The target is an NAD(P)-binding domain-containing protein from Myxococcia, possibly just one domain of it. The site is a largely nonpolar surface formed by several helices and their neighbouring loops.

Target: MRVFVAGATGATGAVFVPLAAARGHELRLHVRPQTAARHAFGQDPRAQVLDLADHDALDAAVRGCDAVVSLVGTMRARFGAGDTYESADIGSTRQLVEAAKREGVSRFLLLSSFGAGGMGAYLKMKGECERIVREAPGLRWTIFRPAALVSPEGEAGGAHGKREVPAVAVAAGALMRRLPGLRDMADDWRPIPLEVLATAMVAVLETPRDNCILSGRDLWPLGGA

Starting minibinder: MSRREEIRELREEIREVIEMLKEEIRELDKQPPTPETEMERDIYRYALQKAYSAFDKAEKALQ

Backbone model:
């Protein structure tokens, strides 16, 4: 498949891109102009160096793709430069959905989060990104809702960079799994390796799951665990 | 063990989950606000909300 990948320079992209390429998919990797000189993907011949708000450039990059994959996520350095959830995450999602619509690309994979649409700025942002995707007419979407993501080195992606999964997350998960009202949430709460998530996303590219939300309990079997 | 005793034990186990999640949120609140800590806090609060809902169900079943 030919796939436009937004958020390719992040931790998820670093795992997803090699896996998808090894499966024989043709990738167009979105790279922001300000990061192009600093990231290995900036010199990649698959790189599409553009601002997502540049509709002509974005349309040209999306044209002829079979799917759009949005891996856009929160990066501390980017928000330190004056970006907000509205300007970065929600705005990017809207631009990608609009470009997919203009170019006739119906397949759309969105990286979301456990608890999307819940309380708090992060979950409200993810809920809004999901709404934009779900409400796009004619879009064949799949939404991925992992909880904590674990890097290949075993470090949780999150607040303090390279740290291990919190002991309380493991303990709470184990206890919740024993409880009838909480077992499903415990399975969705479970920290997920980036390799499992990326494998699941490639599997969905190859065998579509249209108009559904995949939570942690769905992602583990798809990711080979 | 009776059905009511089982429900009381379940309620207390849910209380333990609630206290574990609250402690993690307190630890996150001591840290500088970043997109990552905001994400983690929101996710833990969502899990906490579900645990409170399960606790309330267990409480109603004992009435």

The binder had two helices and 63 residues, so any higher residue number below belongs to the target. All structures and binding effects here came from prediction, with no laboratory measurement. Each mutant was compared with the parent, meaning the best design up to that point.

## Mutant 1

p.Met39Pro/p.Ala51Lys ranked far lower, and the binder could not be placed reliably. Met39 had rested against target Tyr122, while Ala51 only grazed Leu182. Proline may have distorted the second helix, or lysine may have suited its nonpolar neighbour poorly.

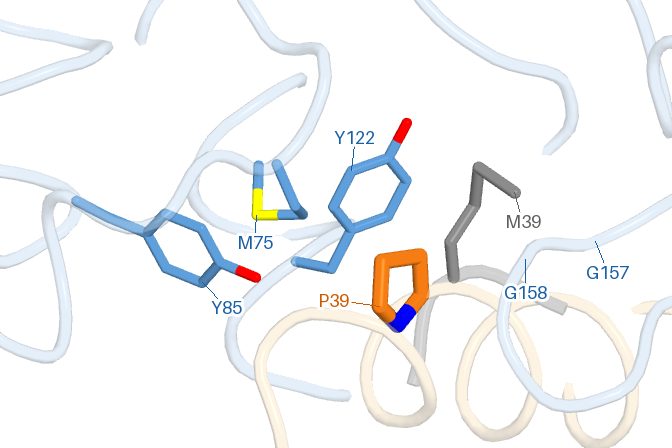
p.Met39Pro near target Met75, Tyr85 and Tyr122, with the old side chain gray, the new one orange and target residues blue. Each close-up shows one of several predicted models, with close polar atoms joined by dashes; only those that persist from model to model count as bonds in the text.

## Mutant 2

With p.Leu10Ile/p.Asp42Gln, the modelled interaction got weaker. Binder Asp42 had hydrogen-bonded to the backbone of Ala121, Tyr122 and Leu123; the longer, neutral glutamine lost those bonds, a plausible cause. Position 10 also traded Leu179 for Pro180.

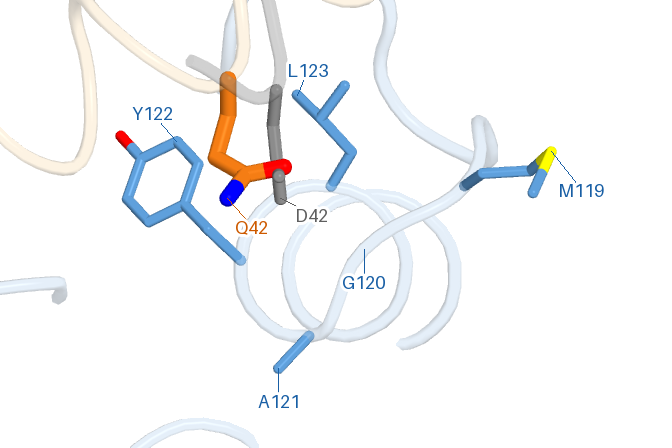
p.Asp42Gln beside target Gly120, Ala121, Tyr122 and Leu123.

## Mutant 3

p.Glu36Leu/p.Ala47Arg came out far behind in the prediction. Binder Ala47 had sat against Met185 and Trp189, but arginine kept only Trp189, and the binder shifted. A long, charged side chain probably fitted badly there, though position 36 also lost its faint contact with Met75 and Arg76.

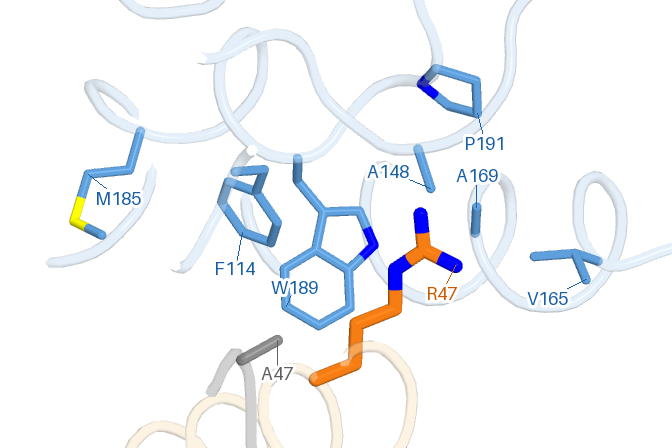
p.Ala47Arg near target Phe114, Met185 and Trp189.

## Mutant 4

p.Met20Glu/p.Gln31Ser ranked lower. Binder Met20 had covered Val168, Ala171 and Ala172, whereas glutamate reached only Val168 in a shifted pose. Since position 31 made no lasting contact either way, charge on this nonpolar patch was the likelier problem.

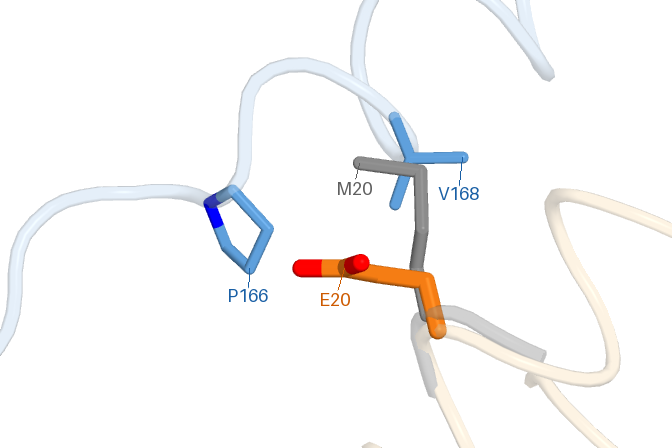
p.Met20Glu near target Pro166 and Val168, with the old binder overlaid on the new pose.

## Mutant 5

For p.Glu13Asn/p.Tyr46Lys, the modelled interaction got much weaker, with no dependable pose. Binder Glu13 had formed a salt bridge with Arg178, and Tyr46 had lain against Phe114 and Gly115. Removing either the acid or the ring could have been responsible.

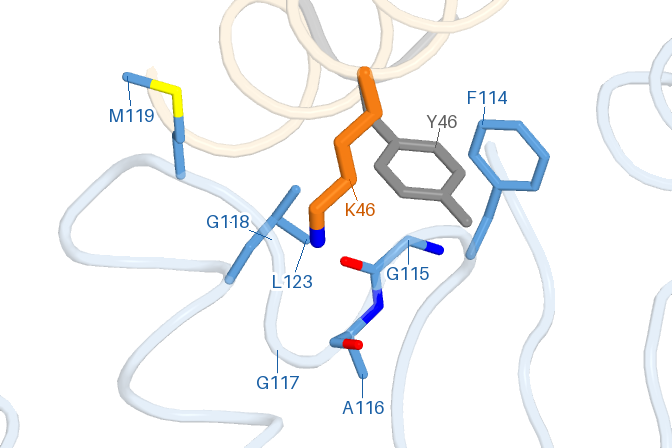
p.Tyr46Lys near target Phe114 and Gly115, with the mutant overlaid on the earlier design's pose.

## Mutant 6

p.Leu21Met/p.Glu24Trp ranked about level with the parent, which was retained. Binder position 21 exchanged one nonpolar partner, Trp189, for another, Met176. Tryptophan at 24 met the same Pro166 and Val168 as glutamate had, so its bulk apparently added little.

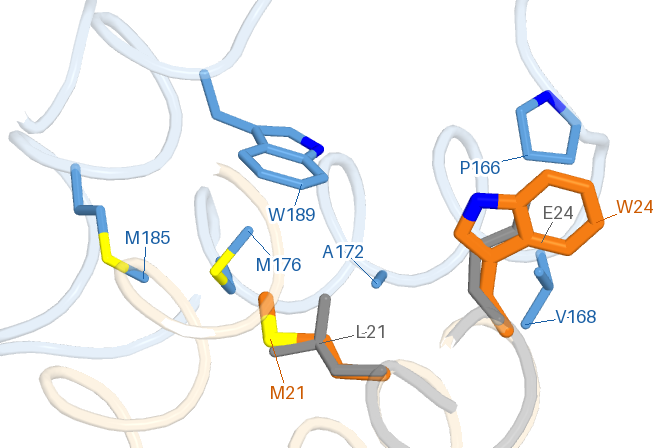
p.Leu21Met and p.Glu24Trp near target Pro166, Val168, Met176 and Trp189.

## Mutant 7

p.Asp42Ile/p.Tyr44Arg fell far behind in the prediction and gave no trustworthy pose. Isoleucine could not supply Asp42's hydrogen bonds to the target backbone, and arginine replaced a ring that had touched Trp189. Either change might have sufficed.

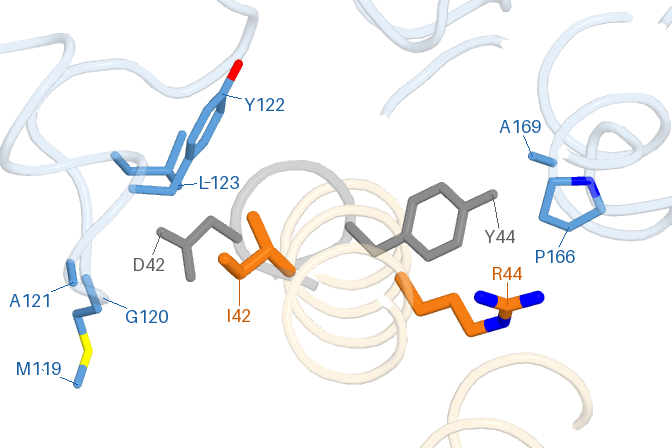
p.Asp42Ile and p.Tyr44Arg near target Ala121, Tyr122, Leu123, Pro166 and Ala169.

## Mutant 8

p.Pro35Val/p.Met39Tyr ranked lower. Binder position 35 gave up Thr74 and reached Tyr122. Tyr39 kept its Tyr122 contact, added His160 and hydrogen-bonded to the Ala147 backbone. These contacts did not explain the decline.

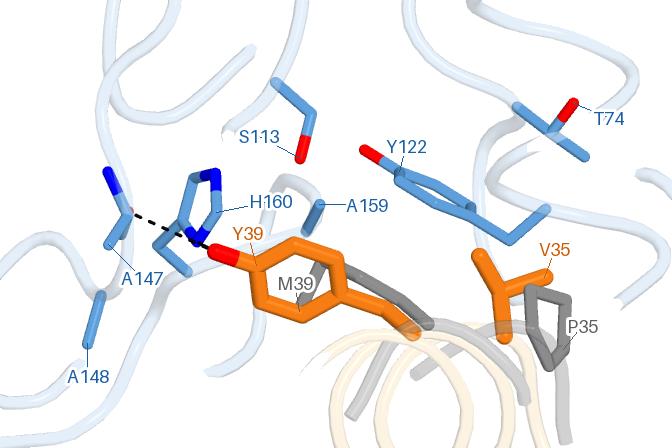
p.Pro35Val and p.Met39Tyr near target Thr74, Tyr122, Ala147 and His160.

## Mutant 9

With p.Ile43Arg, the modelled interaction got stronger, and this became the parent. Isoleucine had made only nonpolar contacts, with Phe114 and Trp189. Arginine still touched Phe114 but also hydrogen-bonded to Ser113 and the Ala147 backbone, suggesting that its reach and polar tip satisfied groups isoleucine could not.

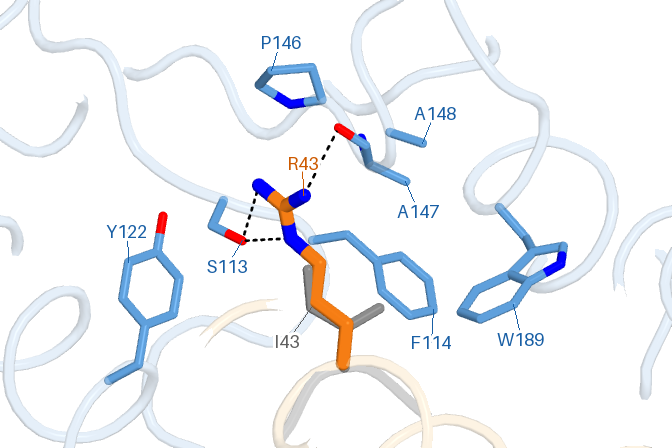
p.Ile43Arg among target Ser113, Phe114, Ala147 and Trp189.

## Mutant 10

p.Met39Phe ranked far lower. The ring kept Tyr122 and added Ala147, but binder Arg43 lost its bond to the Ala147 backbone, and Glu40 its salt bridge with Arg163. A rigid ring may have crowded a space that flexible methionine fitted, which could also apply to the earlier tyrosine.

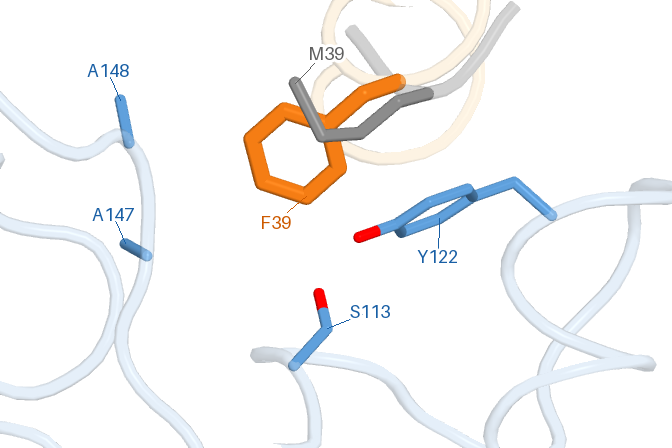
p.Met39Phe near target Ser113, Tyr122 and Ala147.

## Mutant 11

p.Asp42Asn/p.Arg43Phe came out far behind in the prediction, without a credible placement. Asparagine kept Asp42's size but removed the charge facing the backbone of Ala121 to Leu123. Phenylalanine could not make Arg43's hydrogen bonds, so both neighbouring polar anchors were altered together.

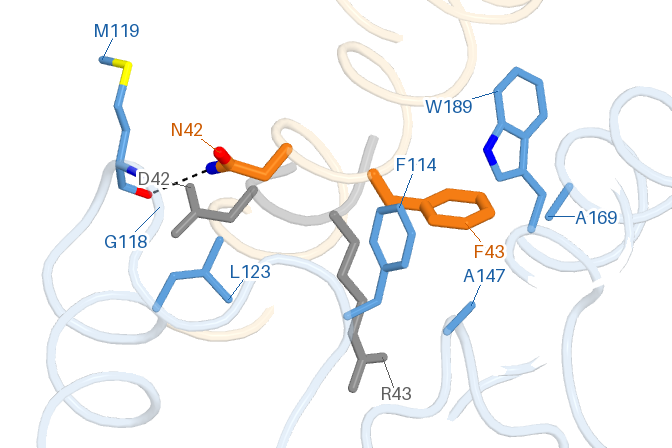
p.Asp42Asn and p.Arg43Phe near target Phe114, Leu123, Ala147 and Trp189.

## Mutant 12

p.Leu10Glu/p.Glu16Ile ranked higher, and both edits were carried forward. Binder position 10 swapped its Leu179 contact for a hydrogen bond to the Gly181 backbone. Isoleucine settled against Leu175, which Glu16 had only brushed, a sensible nonpolar match. Neither edit was tested alone, so the credit could not be divided.

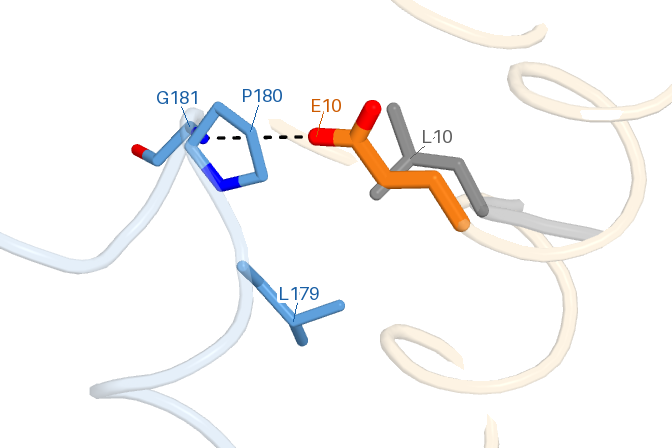
p.Leu10Glu beside target Leu179, Pro180 and Gly181.

## Mutant 13

With p.Arg43Phe, the modelled interaction got weaker. The ring touched Phe114, Tyr122, Leu123 and Ala147, but apparently could not compensate for the lost hydrogen bond to Ser113. The drop was smaller than in mutant 11, hinting that Asn42 had contributed there, although the parents differed.

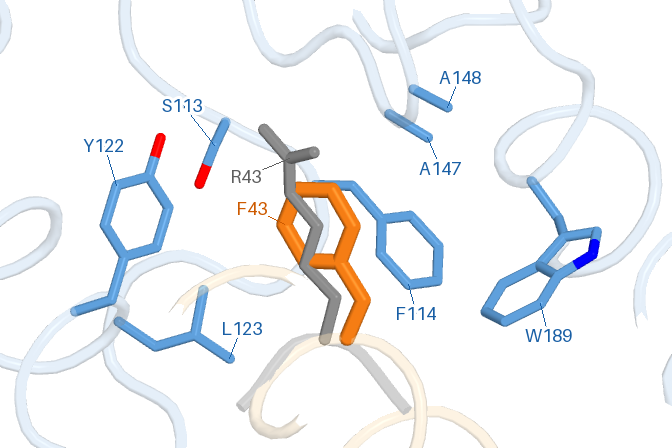
p.Arg43Phe among target Ser113, Phe114, Tyr122, Leu123 and Ala147.

## Mutant 14

p.Glu24Arg/p.Ala47Pro came out ahead in the prediction and became the parent. Binder Arg24 kept Pro166 and Val168 as partners, while Pro47 added Met176 to alanine's Met185 and Trp189. Proline's compact ring may have filled that nonpolar spot better, but its effect was not isolated. Binder Glu10 also left Gly181 for Leu179.

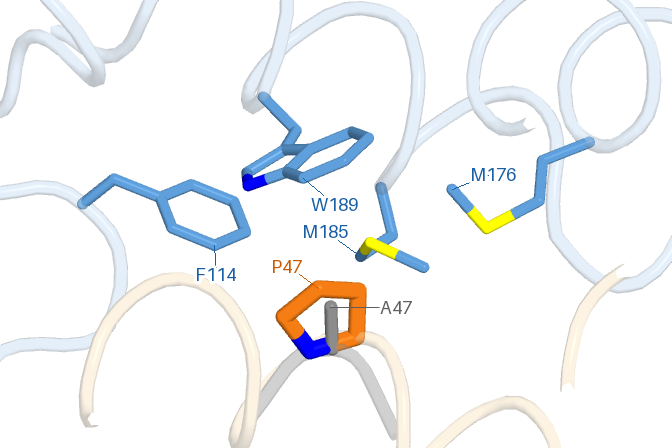
p.Ala47Pro against target Met176, Met185 and Trp189.

## Mutant 15

p.Tyr44Arg ranked far lower. Tyrosine had nestled against Ala169 and Trp189, which arginine only skimmed, and binder Arg24 lost Pro166 and Val168. The aromatic face therefore seemed important, and this edit alone might have accounted for mutant 7.

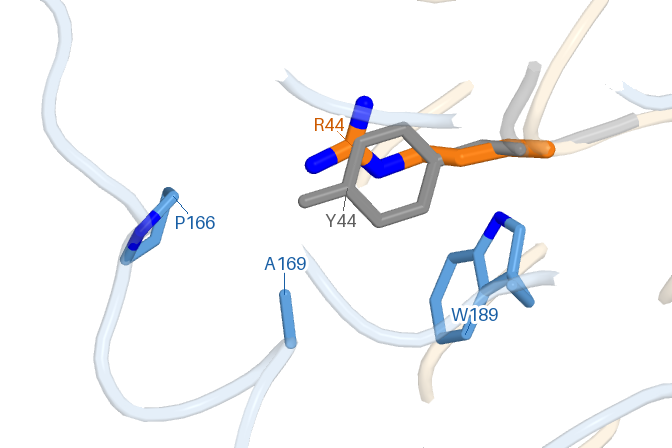
p.Tyr44Arg near target Pro166, Ala169 and Trp189.

## Mutant 16

p.Met20Leu/p.Gln63Ser left the modelled interaction essentially unchanged, so the parent stayed. Leucine held Val168, Ala171 and Ala172 but lost Leu175, while binder Ile14 picked up Leu179. The terminal position 63 had no stable target contact before or after.

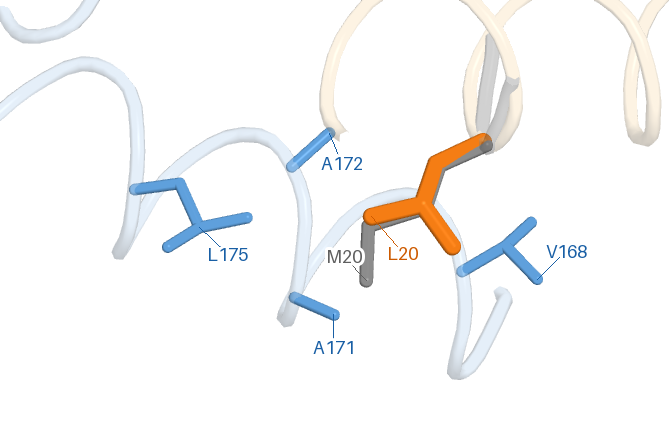
p.Met20Leu against target Val168, Ala171, Ala172 and Leu175.

## Mutant 17

p.Met20Leu alone also ranked level and was not adopted. The same contact changes recurred, suggesting that Ser63 had masked nothing. Leucine apparently covered this nonpolar patch about as well as methionine, unlike the earlier glutamate.

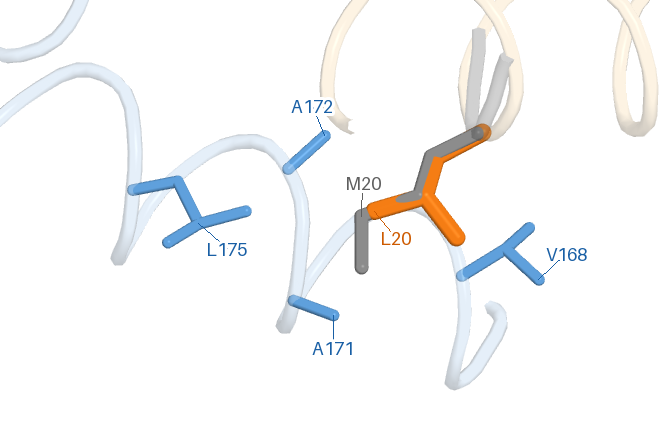
p.Met20Leu as a single edit, near target Val168, Ala171, Ala172 and Leu175.

## The final design and what the target wants

The overall best was mutant 14, carrying p.Leu10Glu/p.Glu16Ile/p.Glu24Arg/p.Ile43Arg/p.Ala47Pro. It ranked far higher than the start and had a confidently predicted interface, though real binding remains untested.

Final minibinder: MSRREEIREEREEIRIVIEMLKERIRELDKQPPTPETEMERDRYRYPLQKAYSAFDKAEKALQ

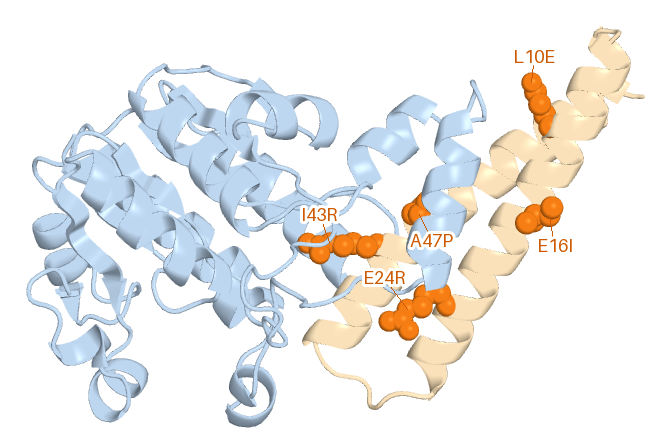
The final complex, with the target pale blue, the binder pale orange and side chains that differ from the start as orange spheres.

On the binder's second helix, the predictions favored a polar pair surrounded by nonpolar contacts. Arginine at 43, bonded to target Ser113, beat both isoleucine and phenylalanine. Asp42 bonded to the backbone of Ala121 to Leu123, and every mutant replacing it fell behind, though always with another edit present. Around them, the favored residues were flexible methionine at 39 against Tyr122, tyrosine at 44 against Ala169 and Trp189, and a compact nonpolar residue at 47. Tyr46 beside Phe114 also looked worth keeping, on weaker evidence.

On the first helix, the predictions favored nonpolar cover for the target surface from Val168 to Met176, supplied by binder Ile16, Val17, Leu21 and methionine or leucine at 20. Glu13 paired with target Arg178, while position 24 accommodated quite different side chains.

The clearest things to avoid were phenylalanine at 39 or 43 and arginine at 44. Paired edits also argued, less directly, against charge at 20 or 47, proline or tyrosine at 39, and giving up Asp42.